The target was a cytochrome c from a Trueperaceae bacterium, a member of a family of heme proteins that carry electrons.

Target sequence: MRLVVERGVDLAIAPPAEPVPDEPGVMVAEVDGAAVYTAQCAACHQANGAGIPSAFPPLAGHVGDLYAADTEYLVDVMLYGLQGQIVVAGVSYNGLMPAFGQLSDDEIAAVLNHVLSAWGDADELGDAFVPYAPEDVAEQRGLGLTASDVLQARNALDLD

Starting binder, 63 residues: SKKEEYAREIRELIEKILDFQEKMLEKADKATPAEMPELQKIIMAFMKEIGPKYDELEEKVKQ

Predicted structure:
């Protein structure tokens, strides 16, 4: 299906537009999870996923345990944020991870798949790891949770 | 030594981050849902400045 936006305005707009290597517009078949991570997450969790001691918990080596305990939890953290005290590998963190519900379902799925794959967590999960699809995110978006609800879900995982 | 200086700078940076987090938690407690996007912008702007500094110092301590 061609982009027709320019039929009503200007043919020059239908450029080869740069947009898109293979799909018109914001066709997200190629949402780059690593780019989303760099733009939205790395300032706090760092490029290597190690976090900052006492300030921001690690993701590398930990997100696999979270995924194994509850595949929906990571999606909920991205959509609704997390506020309050948690313990990760014996270290207490008490802060605010803001909600990223403004990211598209494709972007959230892509970044979660990136953090699970980048540092060996998916390899340890093996066949238990099924990459998130945008539909998984859409399902959780309908729940309308709060960051406090997410904290309660984290505590219920009993990983500490 | 130079590594001790970097380690001190890291501790100061972490304390600055922790103070910031406390302020953000206080703001979040008072924020309406409509105010949360602006709070997120404040957090992201602060950490985009601070995060690279932490990473740079940590690399220097490892050397």
């Amino acid at each position: 299906m061609r982009l027709v936006v320019e039929r009503g305005v200007d043919l020059a707009i239908a450029p080869p537009a740069e947009p898109v290597p293979d799909e018109p517009g914001v066709m997200v078949a190629e949402v780059d999870g690593a780019a989303v991570y760099t733009a939205q997450c790395a300032a706090c969790h760092q490029a290597n996923g190690a976090g900052i001691p006492s300030a921001f918990p690690p993701l590398a080596g930990h997100v696999g345990d979270l995924y194994a305990a509850d595949t929906e939890y990571l999606v909920d953290v991205m959509l609704y944020g997390l506020q309050g005290q948690i313990v990760v590998a014996g270290v207490s963190y008490n802060g605010l991870m803001p909600a990223f519900g403004q990211l598209s379902d494709d972007e959230i799925a892509a970044v979660l798949n990136h953090v699970l794959s980048a540092w060996g967590d998916a390899d340890e999960l093996g066949d238990a790891f099924v990459p998130y699809a945008p539909e998984d995110v859409a399902e959780q978006r309908g729940l309308g949770l709060t960051a406090s609800d997410v904290l309660q879900a984290r505590n219920a995982l009993d990983l500490d | 030594s130079k590594k001790e200086e970097y380690a001190r700078e890291i501790r100061e940076l972490i304390e600055k981050i922790l103070d910031f987090q406390e302020k953000m938690l206080e703001k979040a407690d008072k924020a309406t849902p409509a105010e949360m996007p602006e709070l997120q912008k404040i957090i992201m702007a602060f950490m985009k400045e601070i995060g690279p500094k932490y990473d740079e110092l940590e690399e220097k301590v490892k050397q």

The site was mostly loops, including target residues I52 to F56, Q83 and G95 to Q102, bordered by helical Q40, A43 and C44 and by N94 on a strand. The binder faced it with two helices. All structures and binding outcomes below were computed, not measured. Each variant mutated the incumbent, the best design so far, and was compared with it.

## Variant 1: A28L and Y54H

Binder A28, in helix 1, grazed target Q83 and L96, while Y54, in helix 2, packed against target Q46, I52 and P53. When A28L and Y54H were modeled, the complex was destabilized. No reliable pose emerged. Leucine may have crowded its neighbors, or histidine may have covered the target's I52 and P53 less well.

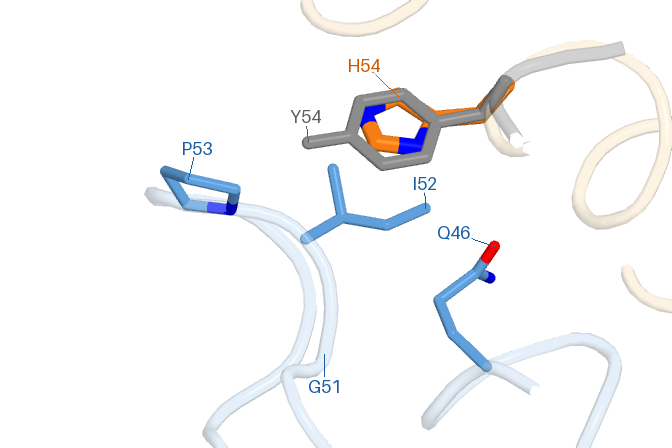
Binder Y54H beside target Q46, G51, I52 and P53, with the old side chain gray, the new one orange and target residues blue. Here and below, any dashes link polar atoms that lie close in one sampled model; the discussion ignores those that don't recur across predictions.

## Variant 2: I17M and K48E

Binder I17, in helix 1, lay against target I52, A55 and F56, and K48, in helix 2, brushed target A39 and A43. Applied to the incumbent, I17M and K48E were predicted to be about binding-neutral and were not kept. Methionine retained the same hydrophobic partners, and the charge reversal was probably too peripheral to matter.

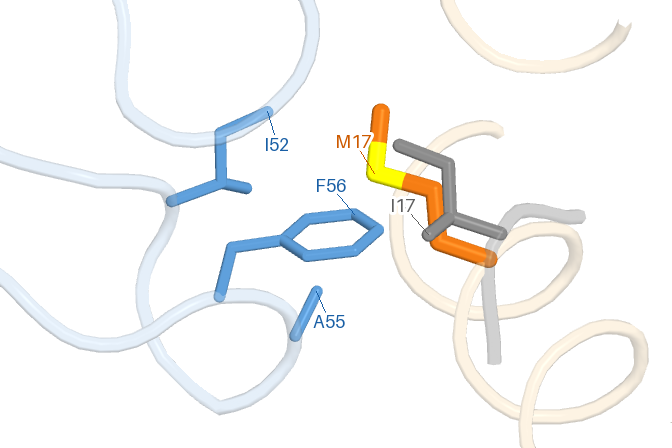
Binder I17M with target I52, A55 and F56.

## Variant 3: Q21E and D55S

Binder Q21, in helix 1, packed against target A55 and F56 and hydrogen-bonded to the backbone of that alanine. Binder D55, in helix 2, skimmed target Q46. Q21E and D55S made for an essentially unchanged binder in the prediction, and the incumbent stayed. E21 kept the packing but lost the bond, while S55 gained one to target Q46, so the effects may have offset each other.

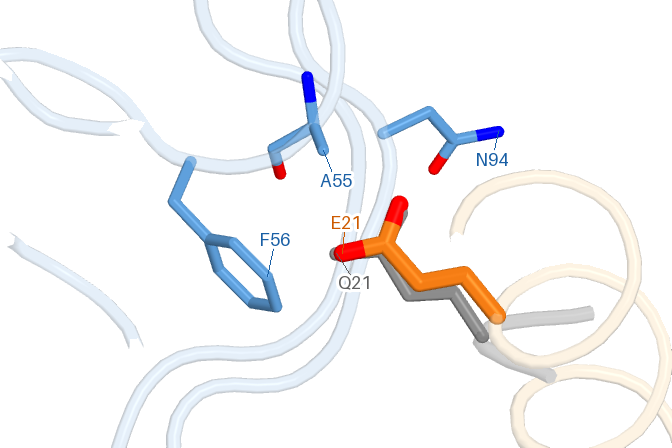
Binder Q21E with target A55, F56 and N94.

## Variant 4: L18D and Y54F

Binder L18, in helix 1, rested on target A55, and Y54 covered target Q46, I52 and P53. The predicted consequence of L18D and Y54F was weakened binding. The binder could not be placed with confidence. A charge beside the target's alanine may have been costly, as may losing the tyrosine hydroxyl.

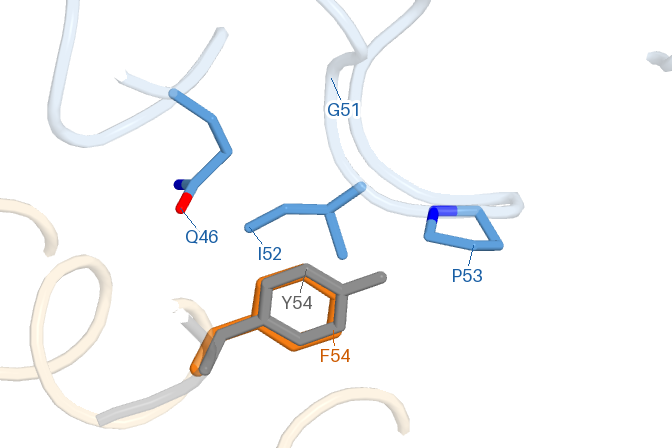
Binder Y54F with target Q46, G51, I52 and P53.

## Variant 5: Q21Y and Y54L

Binder Q21 bonded to the target backbone at A55, and Y54 lay over target I52 and P53. When Q21Y and Y54L were modeled, the complex was less stable. Its arrangement was uncertain, but a bulky ring in place of a slim amide, or the loss of the flat ring at 54, could have spoiled the fit.

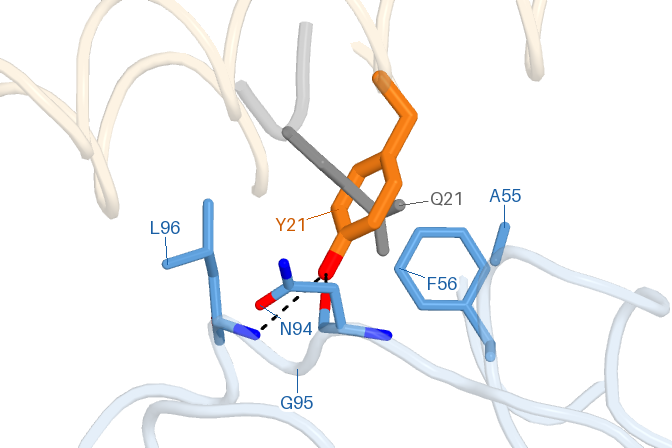
Binder Q21Y with target A55, F56, N94, G95 and L96.

## Variant 6: D29Q and G51W

Binder D29, in helix 1, hydrogen-bonded to target Q83, and G51, in helix 2, made slight contact with target A43 and Q46. Applied to the incumbent, D29Q and G51W were predicted to disfavor binding strongly. No dependable pose was found. Tryptophan may not have fitted where glycine approached the target, and the bond to Q83 may also have suffered.

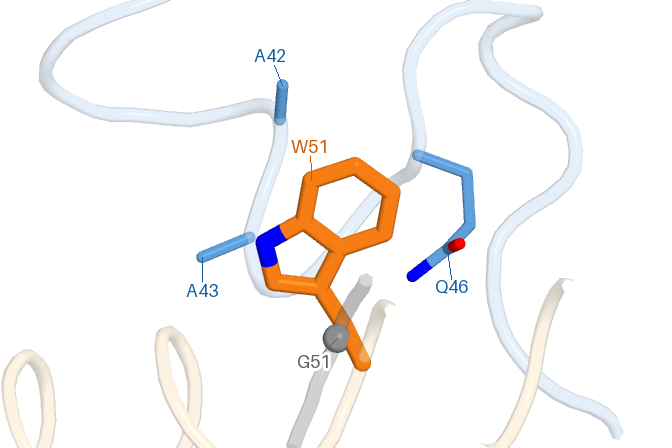
Binder G51W with target A42, A43 and Q46.

## Variant 7: Q21F and M47I

Binder Q21 met target A55 and F56, while M47, in helix 2, packed against target A43, C44 and F56. Q21F and M47I made for a much worse predicted binder, with no well-defined placement. Phenylalanine cannot make glutamine's hydrogen bond, and branched isoleucine lacks methionine's reach. Either could have been responsible.

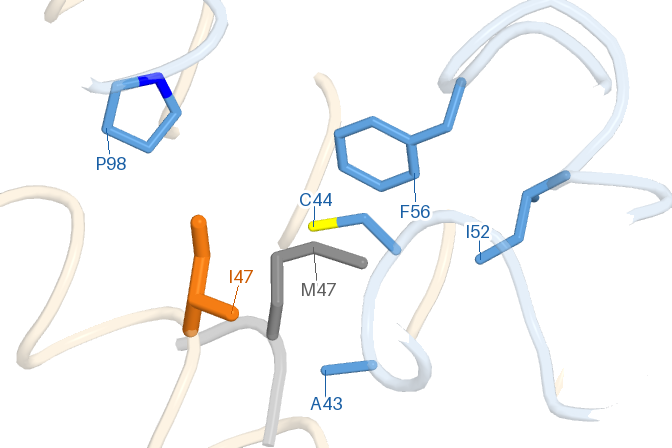
Binder M47I with target A43, C44, I52, F56 and P98.

## Variant 8: Q40K and D55A

Binder Q40, in helix 2, packed against target P98 and bonded to the backbone of target A99. Binder D55 only grazed target Q46. The predicted consequence of Q40K and D55A was greatly strengthened binding, and this variant became the incumbent.

K40 kept both interactions and added packing against target F100 and a hydrogen bond to target Q102. Lysine's long aliphatic stem and terminal amine plausibly suited this mix of nonpolar and polar partners. Binder A55 remained marginal, although alanine favors helices and removing a negative charge may have helped against this acidic target. The two contributions were not separated.

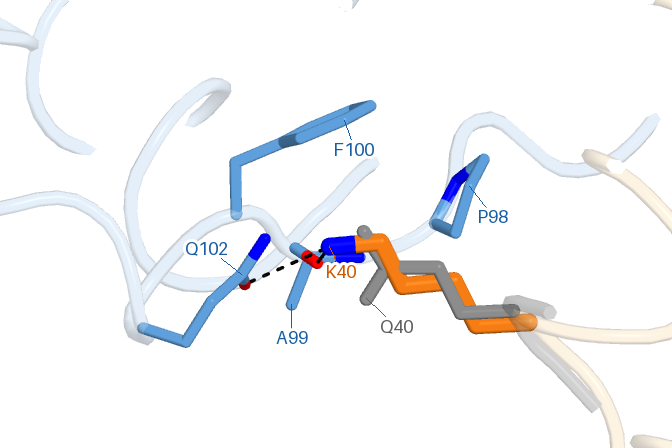
Binder Q40K with target P98, A99, F100 and Q102.

## Variant 9: I14L and I43W

Binder I14, in helix 1, packed against target I52 and P53, and I43, in helix 2, against target L96. When I14L and I43W were modeled, the complex was severely destabilized. W43 reached target F56 and P98 and bonded to the L96 backbone. However, L14 made only glancing contact, and binder I17 lost its packing with target I52 and A55. The large indole may have pushed helix 1 off that loop, or leucine may have held it poorly.

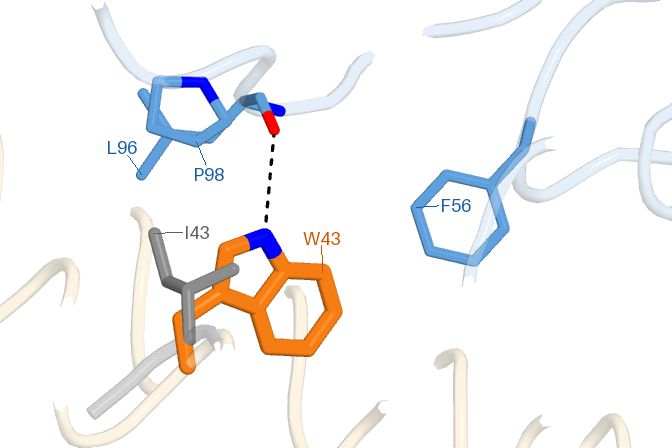
Binder I43W with target F56, L96 and P98.

## Variant 10: E15Q and L18I

Binder E15, in helix 1, had no persistent target contact, while L18 lay against target S54 and A55. Applied to the incumbent, E15Q and L18I were predicted to favor binding, and both were carried forward.

Q15 stayed clear of the target, and I18 kept leucine's partners. Binder Q21 gained packing with target F56 and G95 and a bond to the L96 backbone, while giving up packing with A55. Binder I14 lost its packing with target I52. Isoleucine's branching may have reseated helix 1, though the charge removed at 15 could also have contributed.

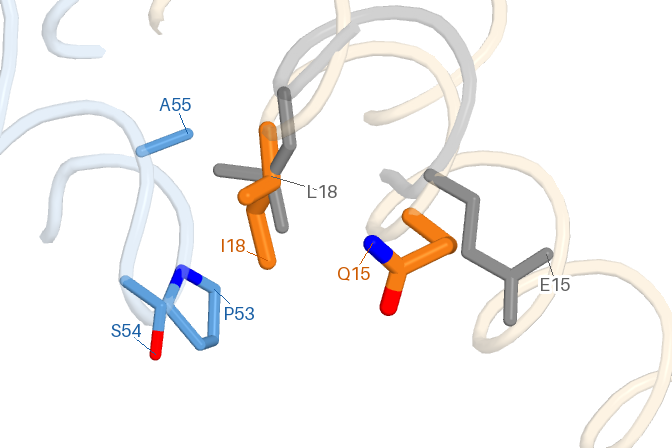
Binder L18I and E15Q with target P53, S54 and A55.

## Variant 11: E26K and K41R

Neither binder E26, in helix 1, nor K41, in helix 2, touched the target consistently. E26K and K41R left the predicted binding about the same and were not adopted. The new side chains also stayed off the interface, which probably explains the tolerance.

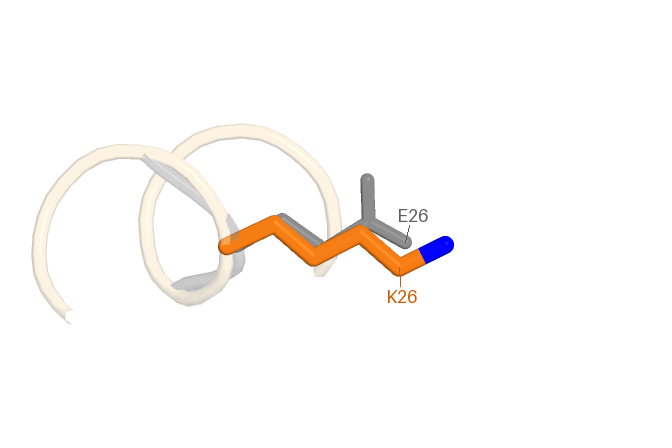
Binder E26K, with no target residue near enough to be drawn.

## Variant 12: I18L and A55L

Binder I18 packed against target S54 and A55, and the binder's own A55 brushed target Q46. The predicted consequence of I18L and A55L was sharply weakened binding. L18 kept the same partners, but binder Q21 lost its packing with target G95 and its bond to L96, supporting the idea that position 18 set the seating of helix 1. Binder L55 skimmed target Q46, A47 and N48, and its bulk at this largely polar edge may have added to the penalty.

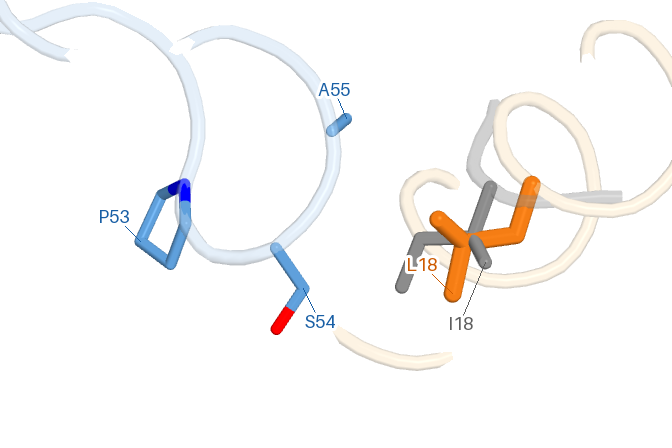
Binder I18L with target P53, S54 and A55.

## Variant 13: I14D and L39F

Binder I14 rested on target P53, and L39, in helix 2, on target L96. When I14D and L39F were modeled, the complex was greatly destabilized. F39 still met L96, but D14 hardly reached the target, and binder Y54 lost its packing with target Q46 and P53. A short, charged side chain probably suited this nonpolar patch poorly, although the larger ring at 39 may have shared the blame.

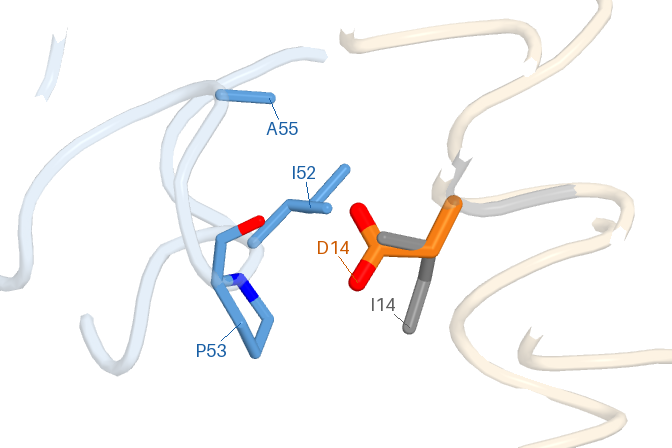
Binder I14D with target I52, P53 and A55.

## Variant 14: I18K and A28E

Binder I18 contacted target S54 and A55, and A28 now packed against target L96. Applied to the incumbent, I18K and A28E were predicted to disfavor binding. E28 gained a hydrogen bond to target Q83, but K18 packed only against S54, and binder Q21 lost its packing with target F56 and G95. The new bond apparently did not repay the looser fit or the charge placed beside target L96.

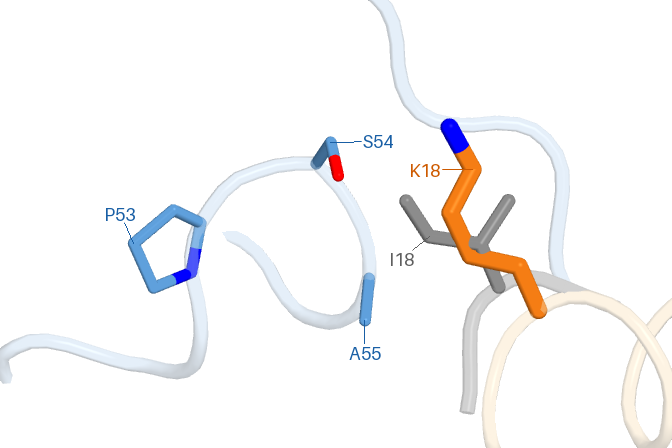
Binder I18K with target P53, S54 and A55.

## Variant 15: Q21H and E22R

Binder Q21 bridged the backbones of target A55 and L96, and its neighbor E22 grazed target N94. Q21H and E22R made for a far worse predicted binder. H21 kept the bond to A55 but not to L96, R22 had no lasting contact, and binder I18 lost its packing with target S54 and A55. The rigid ring was probably less able than glutamine to span the two loops, though the charge reversal was not tested separately.

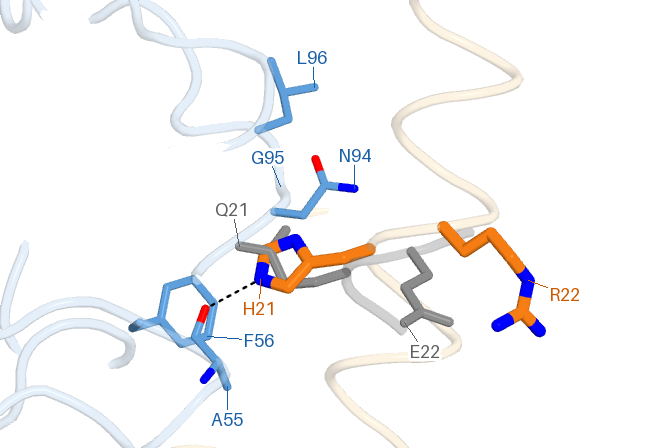
Binder Q21H and E22R with target A55, F56, N94, G95 and L96.

## Variant 16: A28S and M47L

Binder A28 lay against target L96, and M47 against target A43, C44 and F56. The predicted consequence of A28S and M47L was much weaker binding. The pose was too uncertain to assign contacts. Leucine, like isoleucine earlier, may have fitted methionine's space poorly, and serine's hydroxyl may have been unwelcome beside target L96.

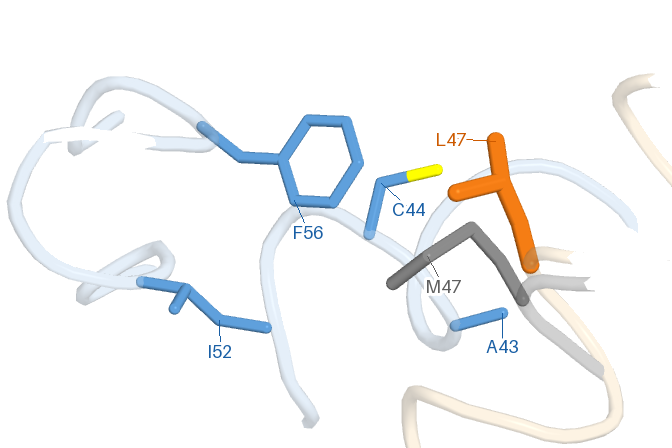
Binder M47L with target A43, C44, I52 and F56.

## Final design and interface requirements

The best design was variant 10, carrying E15Q, L18I, Q40K and D55A. It was predicted to bind far better than the start, with a confidently modeled interface.

Final sequence: SKKEEYAREIRELIQKIIDFQEKMLEKADKATPAEMPELKKIIMAFMKEIGPKYAELEEKVKQ

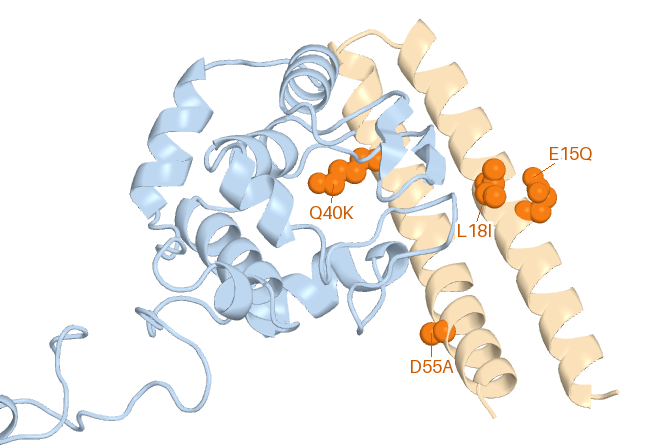
The final complex, with the target pale blue, the binder pale orange and side chains that differ from the start shown as orange spheres.

Because mutations came in pairs, preferences at single positions remained inferences. On binder helix 1, the predictions favored hydrophobic side chains along the target's I52 to F56 loop: isoleucine at 14 and 18, and isoleucine or methionine at 17. Glutamine at 21 linked the backbones of target A55 and L96, while binder L25 and D29 held the region around target Q83.

On helix 2, they favored lysine at 40 against target P98 to Q102, unbranched methionine at 47 against target A43, C44 and F56, and tyrosine at 54 over target I52 and P53. Binder M44 packed against target Q40 and F100, and binder A28, M36, L39 and I43 made a nonpolar cover for target L96.

The predictions argued against rings at binder position 21, charges at 14 or 18, and branching at 47. They also disfavored added bulk at 28, 43, 51 and 55, even where it brought new contacts.